A binder for this site must pair with exposed strand backbone and fit among both oily and charged side chains, repaying the cost of every polar group it takes away from water. The target is a DUF4279 domain-containing protein from Streptomyces, and the binder is a 78-residue miniprotein. All structures and binding effects here come from computation, not experiment.

Target sequence: MIEIAQITSLLGIDPDRTVAVGQVPSGSVLRKPASRNTWQIIESGDDSADVDEMLRRICGRLGPVREEIRSLRNAGCEVMVSVIQYLAAADRTGPGFSMDSATLEFISFVGAELDVDQYVIE

Starting binder: DPSKEIYFTLSERSRSSAAAAARALGKAKIPTFKTAAEVLAFIKILEELDGYTARVQSLIRRALVMQKQEERRRRRRR

Computed backbone of the complex, before any changes:
């Protein structure tokens, strides 16, 4: 079991959100206590934000500690990058986004999974 | 409310059987749902899986969006 405090200490970065084993995550639909520790960095943006730029910001923030992240991955952590977009119902074409080669290289180096969710909001 | 979010998540590895089920859901056609209540019922069936996966998190987000849309429809009907 890798402790949240150990992740913070190793990376030297304060997380935006954490869930400790035994806690019910904020906003949980399942109301099930967490069975694993979770440590998160979050970028948020409004309609004018560019997902590509947001990805570059996260990679810039985490790039200096990519070796430490990789060691956590090798020690049993799952590493995930999640992109969530909320789309207006009137927009019949979803906004795309791109990732530059540096972003792709970071994701690959740390062994992250990439998950993309798009939701239509009325 | 933000219209875009990016999460970088470090978590302990899921139990292998739960992770395998989540990957299968991500590759299989998910049933079509008409309401948030239907999504929540499906998530309850998945409740036996240990921990959250990207697929379960996505289904939870979808259920919340559907609930919000249903609330707005009710307000418009008054």
């Amino acid at each position: 079991m890798i402790e949240i405090a150990q992740i913070t200490s190793l990376l030297g970065i304060d997380p935006d959100r954490t869930v400790a084993v035994g806690q019910v995550p904020s906003g949980s639909v399942l109301r099930k206590p967490a069975s694993r520790n979770t440590w998160q960095i979050i970028e948020s943006g409004d309609d004018s934000a560019d997902v590509d730029e947001m990805l570059r910001r996260i990679c810039g923030r985490l790039g200096p500690v990519r070796e430490e992240i990789r060691s956590l991955r090798n020690a049993g952590c799952e590493v995930m990058v999640s992109v969530i977009q909320y789309l207006a119902a009137a927009d019949r074409t979803g906004p795309g986004f791109s990732m530059d080669s540096a972003t792709l290289e970071f994701i690959s180096f740390v062994g992250a999974e990439l998950d993309v969710d798009q939701y239509v909001i009325e | 409310d933000p219209s875009k979010e990016i999460y970088f998540t470090l978590s302990e590895r899921s139990r292998s059987s739960a992770a395998a089920a989540a990957r299968a859901l991500g590759k299989a056609k998910i049933p079509t749902f008409k309401t948030a209540a239907e999504v929540l019922a499906f998530i309850k069936i998945l409740e036996e899986l240990d921990g959250y996966t990207a697929r379960v998190q996505s289904l939870i987000r979808r259920a919340l969006v559907m609930q919000k849309q249903e609330e707005r429809r009710r307000r418009r009907r008054r």

The starting binder lays its strand between two target strands and rests its third helix nearby. Each variant is built on the baseline, the best design so far, and compared with it. Mutations are always in the binder, and the residues they contact are the target's.

Problem: What does Pro2Trp do just before the strand, where proline rests against target Ser44?

Solution: It is predicted to be tolerated, with no real change, and the baseline stays. Tryptophan only grazes Gly45 and Tyr86, so its ring probably buries little.

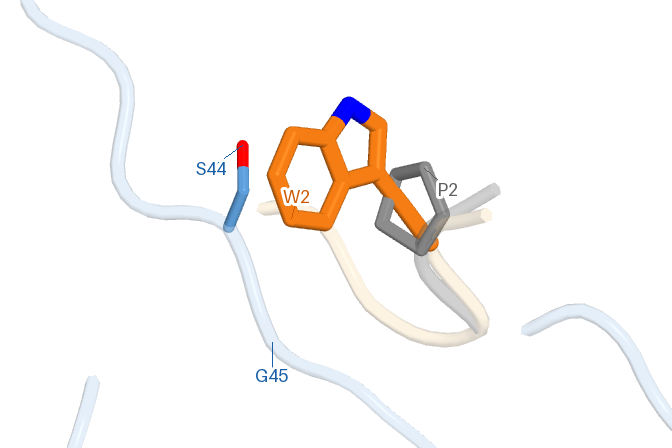
Pro2Trp near target Ser44 and Gly45, with the old side chain gray, the new one orange and target residues blue. Only one of the repeated predictions is pictured each time, with dashes for its possible hydrogen bonds; only those that persist from model to model count as bonds in the text.

Problem: How do Phe8Lys, Ser14Ala, Leu49Pro and Val65Ser fare? Phe8 sits in a target pocket including Trp39, Leu62 and Phe106. Ser14 hydrogen-bonds to Arg36, Val65 meets Tyr86 and Tyr119, and Leu49 has no lasting partner.

Solution: The variant ranks worse and cannot be placed reliably. Charge in an oily pocket and proline in a helix are both plausible causes.

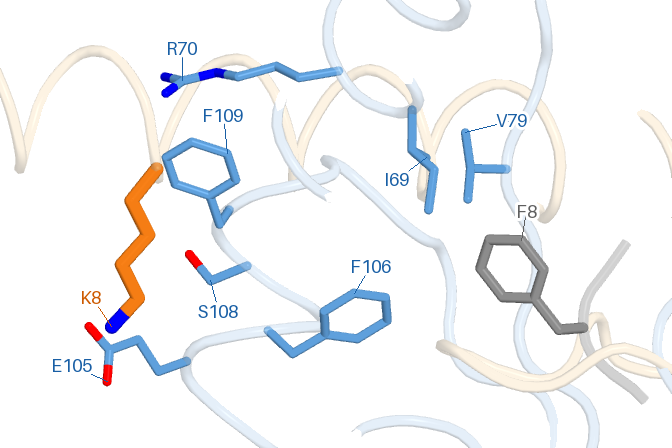
Phe8Lys, overlaid on the earlier pose, near target Ile69, Val79 and Phe106.

Problem: What about Ile6Phe, Ser14Leu, Glu47Ile and Arg76Tyr? Ile6 touches target Met54, Leu55 and Ile58, while the others make polar contacts with Arg36, Lys32 and Glu122, respectively.

Solution: This is a poorer predicted binder, with an uncertain pose. Crowding by the ring or lost polar contacts could be responsible.

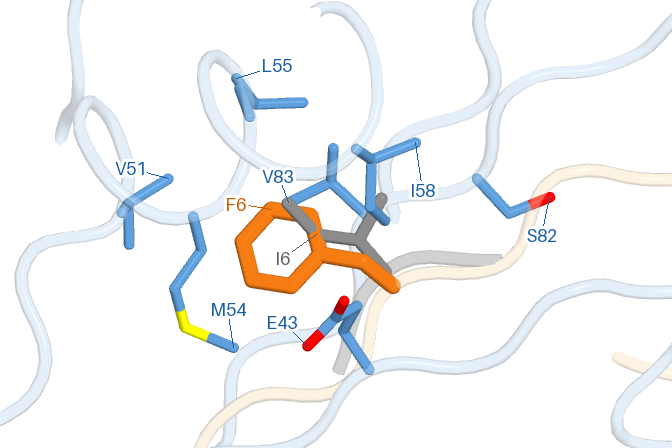
Ile6Phe beside target Met54, Leu55 and Ile58.

Problem: In the third helix, Arg62 lies against target Tyr119. What does Arg62Tyr do?

Solution: It is expected to enhance affinity greatly and becomes the baseline. Tyrosine keeps the Tyr119 contact and hydrogen-bonds to the Val120 backbone. A neutral ring may suit this aromatic surface better than a flexible cation, although contacts also shift elsewhere.

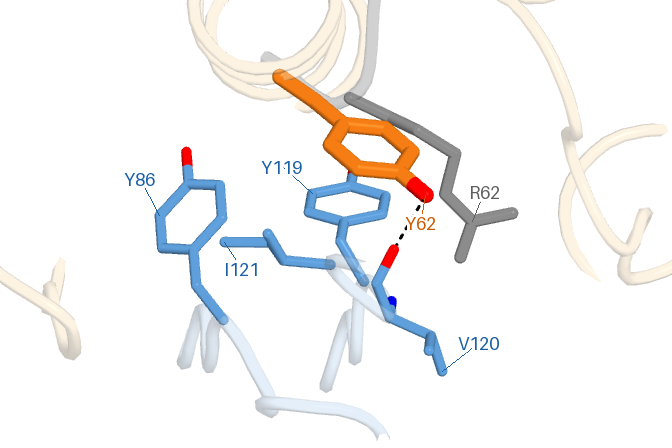
Arg62Tyr, with the old binder overlaid on the new pose, near target Tyr86, Tyr119 and Val120.

Problem: The strand's Thr9 hydrogen-bonds to target Gln40 and pairs its backbone with Met80. How does Thr9Tyr compare?

Solution: It is predicted to bind more weakly. The ring touches Thr38, Gln40 and Met80, but apparently cannot make up for the lost Gln40 bond.

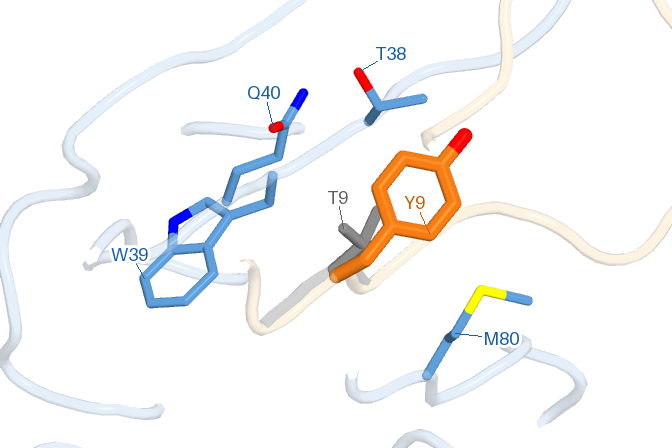
Thr9Tyr among target Thr38, Gln40 and Met80.

Problem: What follows from Ile6Met, Tyr7Asp and Arg23Gln? Ile6 contacts the target helix around Met54, Tyr7 covers Gln40, Ile42 and Ile84, and Arg23 forms a salt bridge with Glu78.

Solution: The combination is expected to reduce affinity. Methionine reaches further, to Val51 and Val83, but aspartate keeps only backbone pairing and the salt bridge disappears. Those losses probably outweigh the gain.

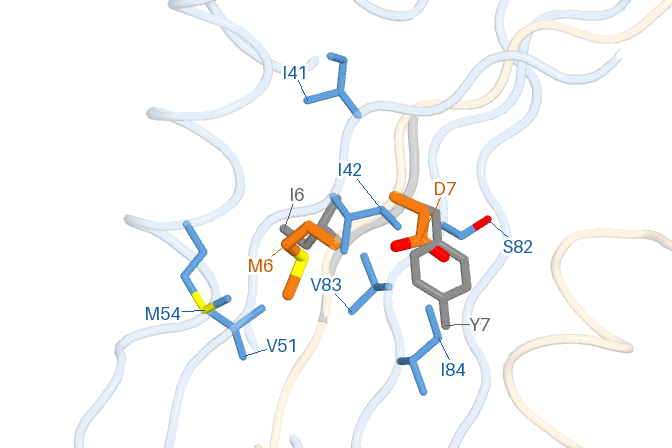
Ile6Met and Tyr7Asp near target Ile42, Met54 and Ile84.

Problem: How do Glu5Leu, Thr9Val, Glu47Lys and Ser58Glu fare? Glu5 pairs with target Ile84, Thr9 bonds to Gln40, Glu47 holds the Ser28–Leu30 loop, and Ser58 touches Ile84 and Tyr119.

Solution: They rank far worse. Leucine adds contacts with Ser44 and Tyr86, but valine cannot hydrogen-bond to Gln40, lysine loses the Val29 bond, and glutamate trades Tyr119 for Tyr86. The cost may be shared.

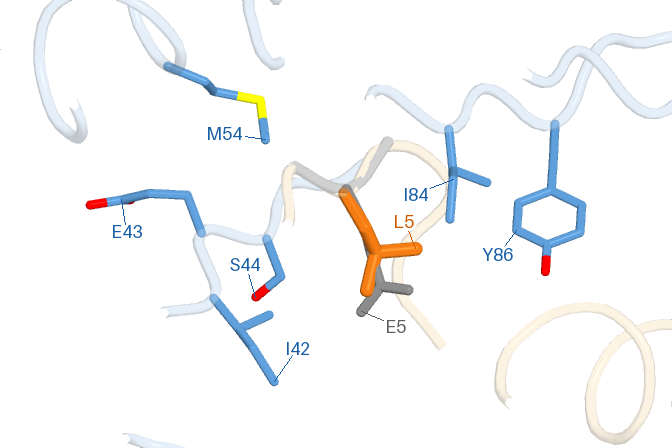
Glu5Leu beside target Ser44, Ile84 and Tyr86.

Problem: Glu12, Glu48 and Leu59 lie against target Arg36, Leu30 and Tyr119, respectively. What do Glu12Leu, Glu48Asp and Leu59Val do?

Solution: The set is predicted to be very damaging. No dependable pose emerges, so contacts cannot explain why.

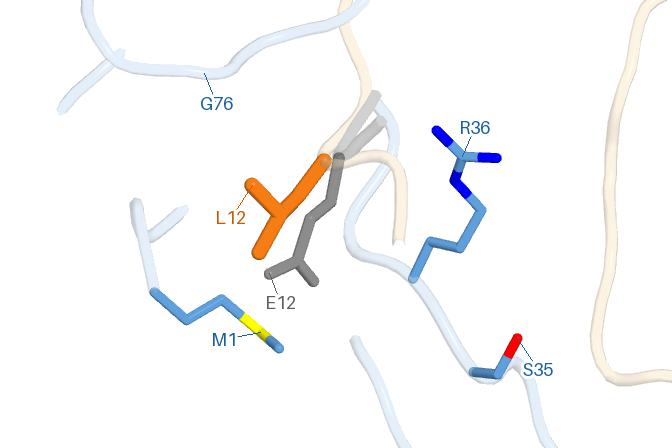
Glu12Leu near target Met1 and Arg36.

Problem: What about Glu48Lys, Asp50Gly and Tyr62Arg? Glu48 touches target Leu30, Asp50 forms a salt bridge with Arg36, and Tyr62 meets Tyr119 and Val120.

Solution: The variant is predicted to bind much more weakly. The Leu30 contact, salt bridge and Val120 bond all go. Undoing the tyrosine substitution probably matters most, given its earlier effect alone.

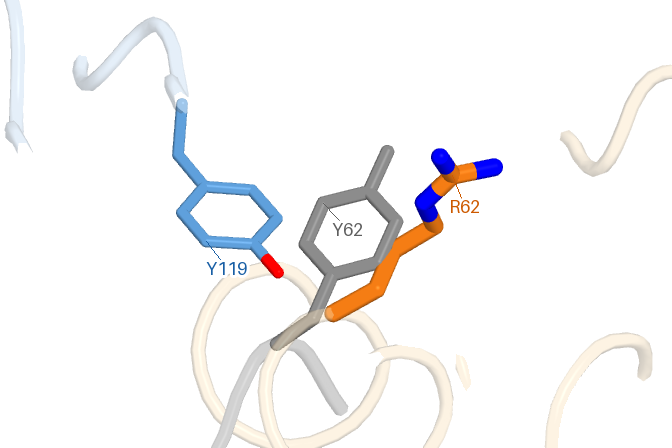
Tyr62Arg, with the old binder overlaid on the new pose, beside target Tyr119.

Problem: What if Glu48Lys and Tyr62Arg come with Ile60Phe, at a residue touching target Gly27?

Solution: This is also a much poorer predicted binder. Phenylalanine meets Val29 instead, while the Leu30 contact and Val120 bond again vanish. Binder Asp50 is intact, so suspicion falls on the shared mutations, especially Tyr62Arg.

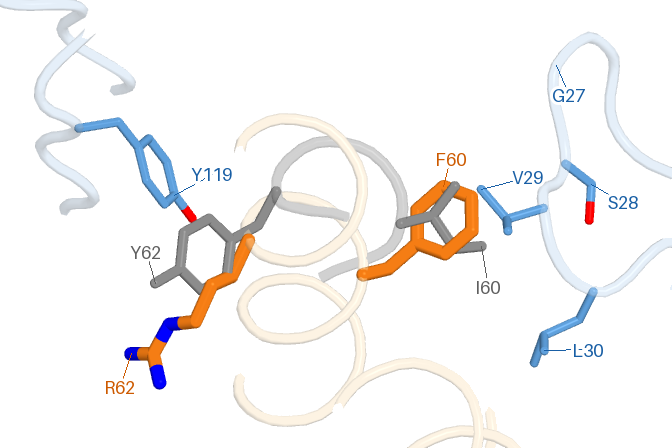
Tyr62Arg and Ile60Phe, with the old binder overlaid on the new pose, near target Gly27, Val29 and Tyr119.

Problem: How do Ser11Ala, Glu12Pro and Ala54Pro fare? At the strand's end, Ser11 pairs with target Glu78 and Glu12 touches Arg36. Helical Ala54 brushes Gln40 and Ser82.

Solution: They are predicted to be advantageous, and all enter the baseline. Ala11 adds contacts with Arg36 and Thr38, Pro12 bonds to Arg36 through its backbone, and Pro54 stays peripheral. Proline may stiffen the strand's end, though no mutation is tested alone.

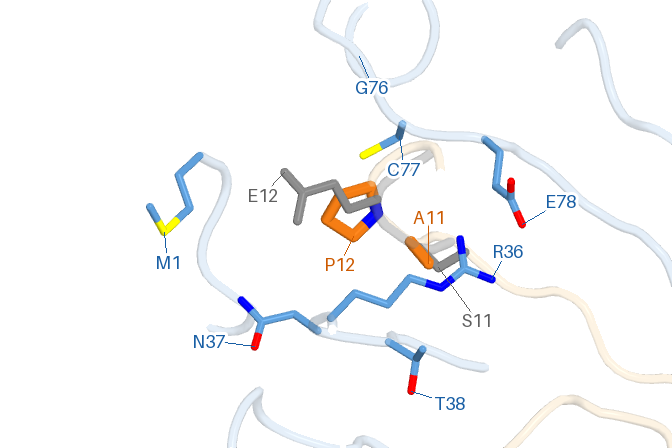
Glu12Pro and Ser11Ala near target Arg36, Asn37 and Thr38.

Problem: What do Leu10Ile, Arg13Lys, Arg23Lys and Gln57Asp do? Leu10 touches target Ile7, Trp39 and Val79, and Arg13 bonds to the Arg73 and Cys77 backbone. Arg23 meets Asp115, and Gln57 bonds to Gln40.

Solution: The variant ranks worse. Isoleucine shifts toward Leu72, and Lys23 and Asp57 form salt bridges with Glu113 and Arg17. These may not repay the hydrogen bonds lost at binder positions 13 and 57.

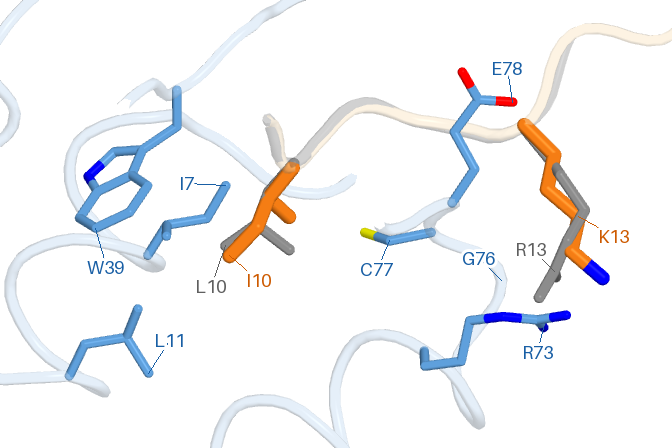
Leu10Ile and Arg13Lys near target Trp39, Arg73 and Cys77.

Problem: In the second helix, Ile43 touches target Val29. What does Ile43Val change?

Solution: Predicted binding is about the same, so the baseline stands. Valine still reaches Val29, suggesting the extra carbon contributes little.

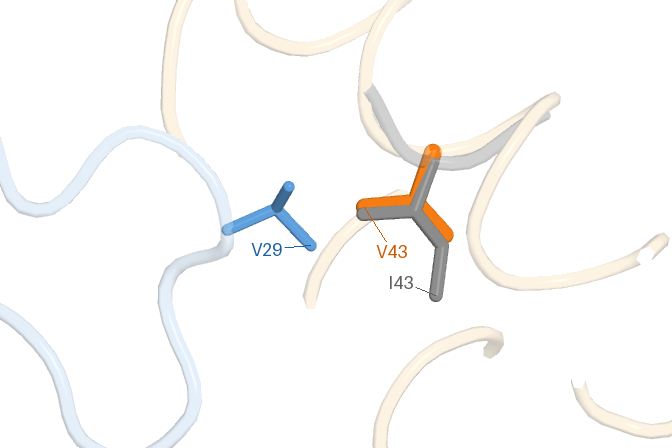
Ile43Val beside target Val29.

Problem: What about Ser17Pro, Phe42Tyr, Glu48Lys and Ile60Val? Ser17 has no lasting partner, and the others touch target Tyr119, Leu30 and Gly27, respectively.

Solution: This is a better predicted binder, and all four are carried forward. Their own contacts do not explain it: Pro17 makes none, Tyr42 and Lys48 loosen theirs, and Val60 keeps Gly27. The benefit may be indirect, since binder Lys27 gains a salt bridge with target Asp117 and binder Tyr52 reaches Gly27.

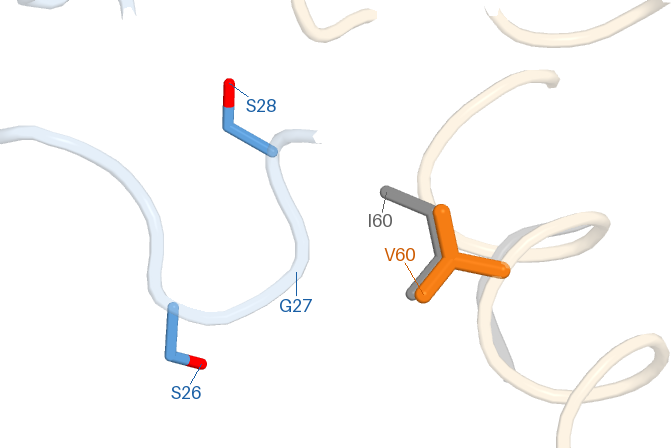
Ile60Val near target Ser26, Gly27 and Ser28.

Problem: What does Leu10Ile do alone, where leucine touches target Trp39 and Val79?

Solution: It ranks about level and is not kept. Isoleucine trades Val79 for Ile7, Leu72 and Cys77, so either hydrophobic shape seems to fit. The earlier decline probably came from its companion mutations.

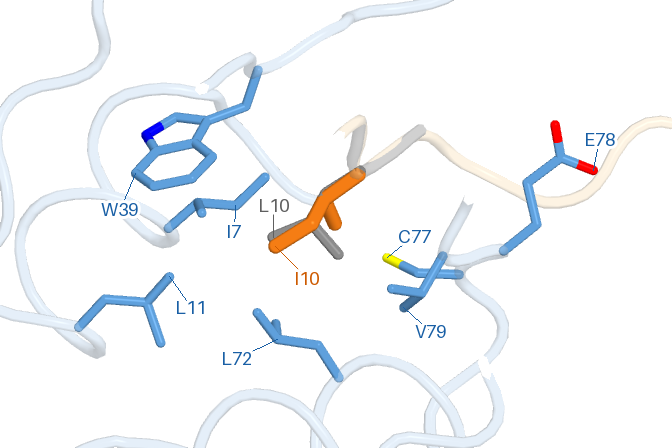
Leu10Ile among target Trp39, Leu72 and Val79.

Problem: How do Arg23Tyr, Glu47Arg and Tyr52Ile fare? Arg23 forms a salt bridge with target Glu113, Glu47 bonds to Ser28, Val29 and Leu30, and Tyr52 covers Pro25, Gly27 and Ser28.

Solution: They are expected to reduce affinity sharply. The salt bridge goes, Arg47 merely touches Leu30, and Ile52 only skims Lys32. A looser hold on this target loop is a likely contributor.

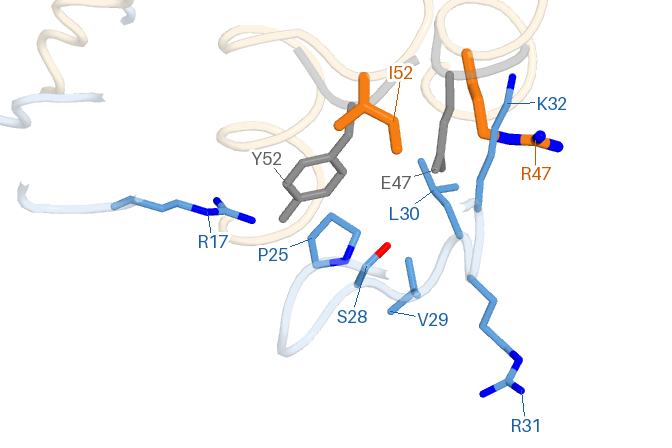
Glu47Arg and Tyr52Ile near target Pro25, Ser28 and Leu30.

Problem: What follows from Phe8Gly, Arg13Asp and Glu47Arg? Phe8 fills the target's oily pocket, Arg13 pairs with Gly76, and Glu47 bonds to the Ser28 loop.

Solution: The variant ranks far worse. Glycine keeps its backbone pairing with Ile41 but empties the pocket, which is probably costly. The Gly76 pairing and loop hydrogen bonds also disappear.

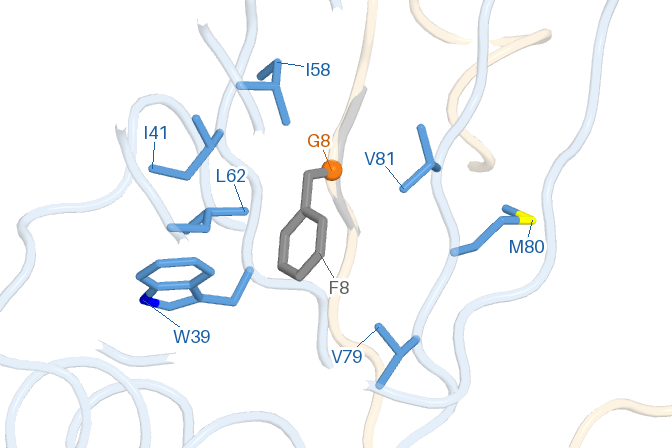
Phe8Gly near target Trp39, Ile58 and Leu62.

Problem: What about Phe8Trp in that pocket, with Thr32Trp and Ser58Tyr? Thr32 touches target Val120 and Glu122, and Ser58 meets Ile84 and Tyr86.

Solution: Much weaker binding is predicted. Trp8 reaches Ile107 and Val110 but leaves Trp39 and Ile69, Trp32 adds Ala89, and Tyr58 bonds to Asp117. The added bulk may distort the fit, as binder Lys27 loses its Asp117 salt bridge.

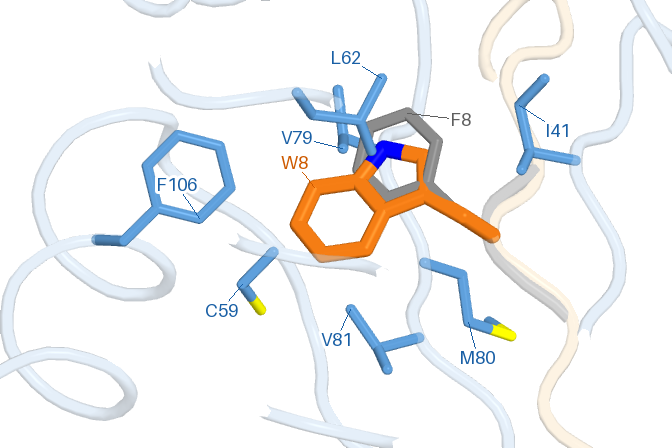
Phe8Trp among target Leu62, Val79 and Phe106.

Problem: What do Thr9Met, Ser14Lys and Pro31Phe do? Thr9 bonds to target Gln40, Ser14 grazes Arg36 and Glu78, and Pro31 meets Tyr119 and Val120.

Solution: They are predicted to be damaging. Phe31 keeps proline's partners, but methionine gives up the Gln40 bond and Lys14 brings positive charge beside Arg36. Either could contribute, as could binder Lys27 losing its salt bridges.

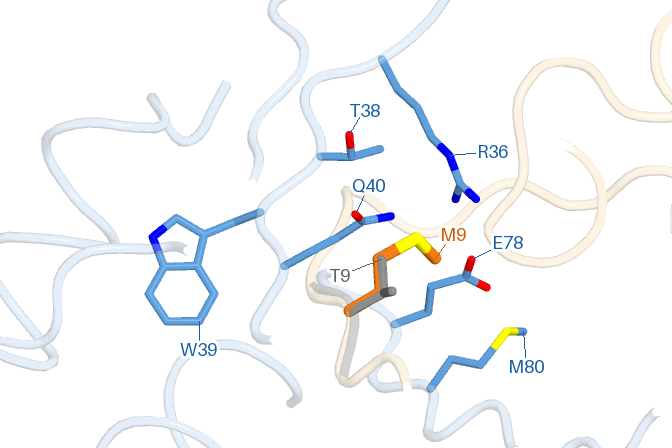
Thr9Met near target Thr38, Gln40 and Met80.

The best design carries Ser11Ala, Glu12Pro, Ser17Pro, Phe42Tyr, Glu48Lys, Ala54Pro, Ile60Val and Arg62Tyr. It ranks far better than the start, and its modelled interface is confident.

Final binder: DPSKEIYFTLAPRSRSPAAAAARALGKAKIPTFKTAAEVLAYIKILEKLDGYTPRVQSLVRYALVMQKQEERRRRRRR

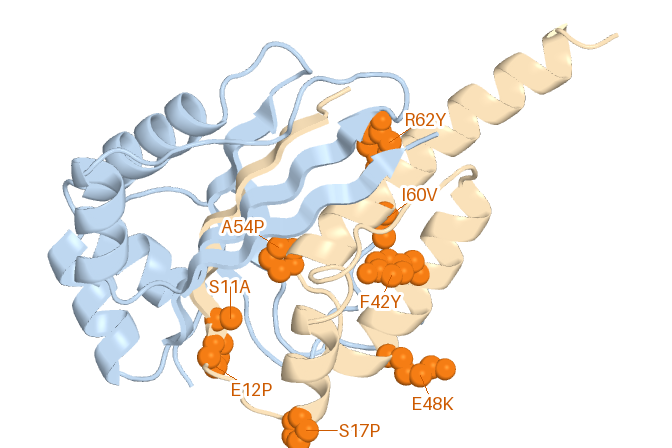
The final complex, with the target pale blue, the binder pale orange and side chains that differ from the start as orange spheres.

The predictions favor a binder strand paired on both edges, with hydrophobic Ile6, Phe8 and leucine or isoleucine at position 10 facing the target's core. Thr9 offers a small hydrogen-bonding side chain to target Gln40, and every replacement tried belongs to a poorer variant.

Beyond the strand, the clearest single gain is the binder's aromatic Tyr62, which finally rests against target Tyr86 and Ile121. Binder residues 30 to 33 line the target's end around Val120, Glu47 and Tyr52 hold its Ser28 loop, and Arg23, Lys27 and Arg55 answer its acidic patch of Glu113, Asp115 and Asp117.

The predictions discourage arginine at binder position 62 and, on evidence from combined mutations only, charging, emptying or enlarging position 8 or replacing Glu47. Extra contacts that cost a well-placed hydrogen bond tend not to pay.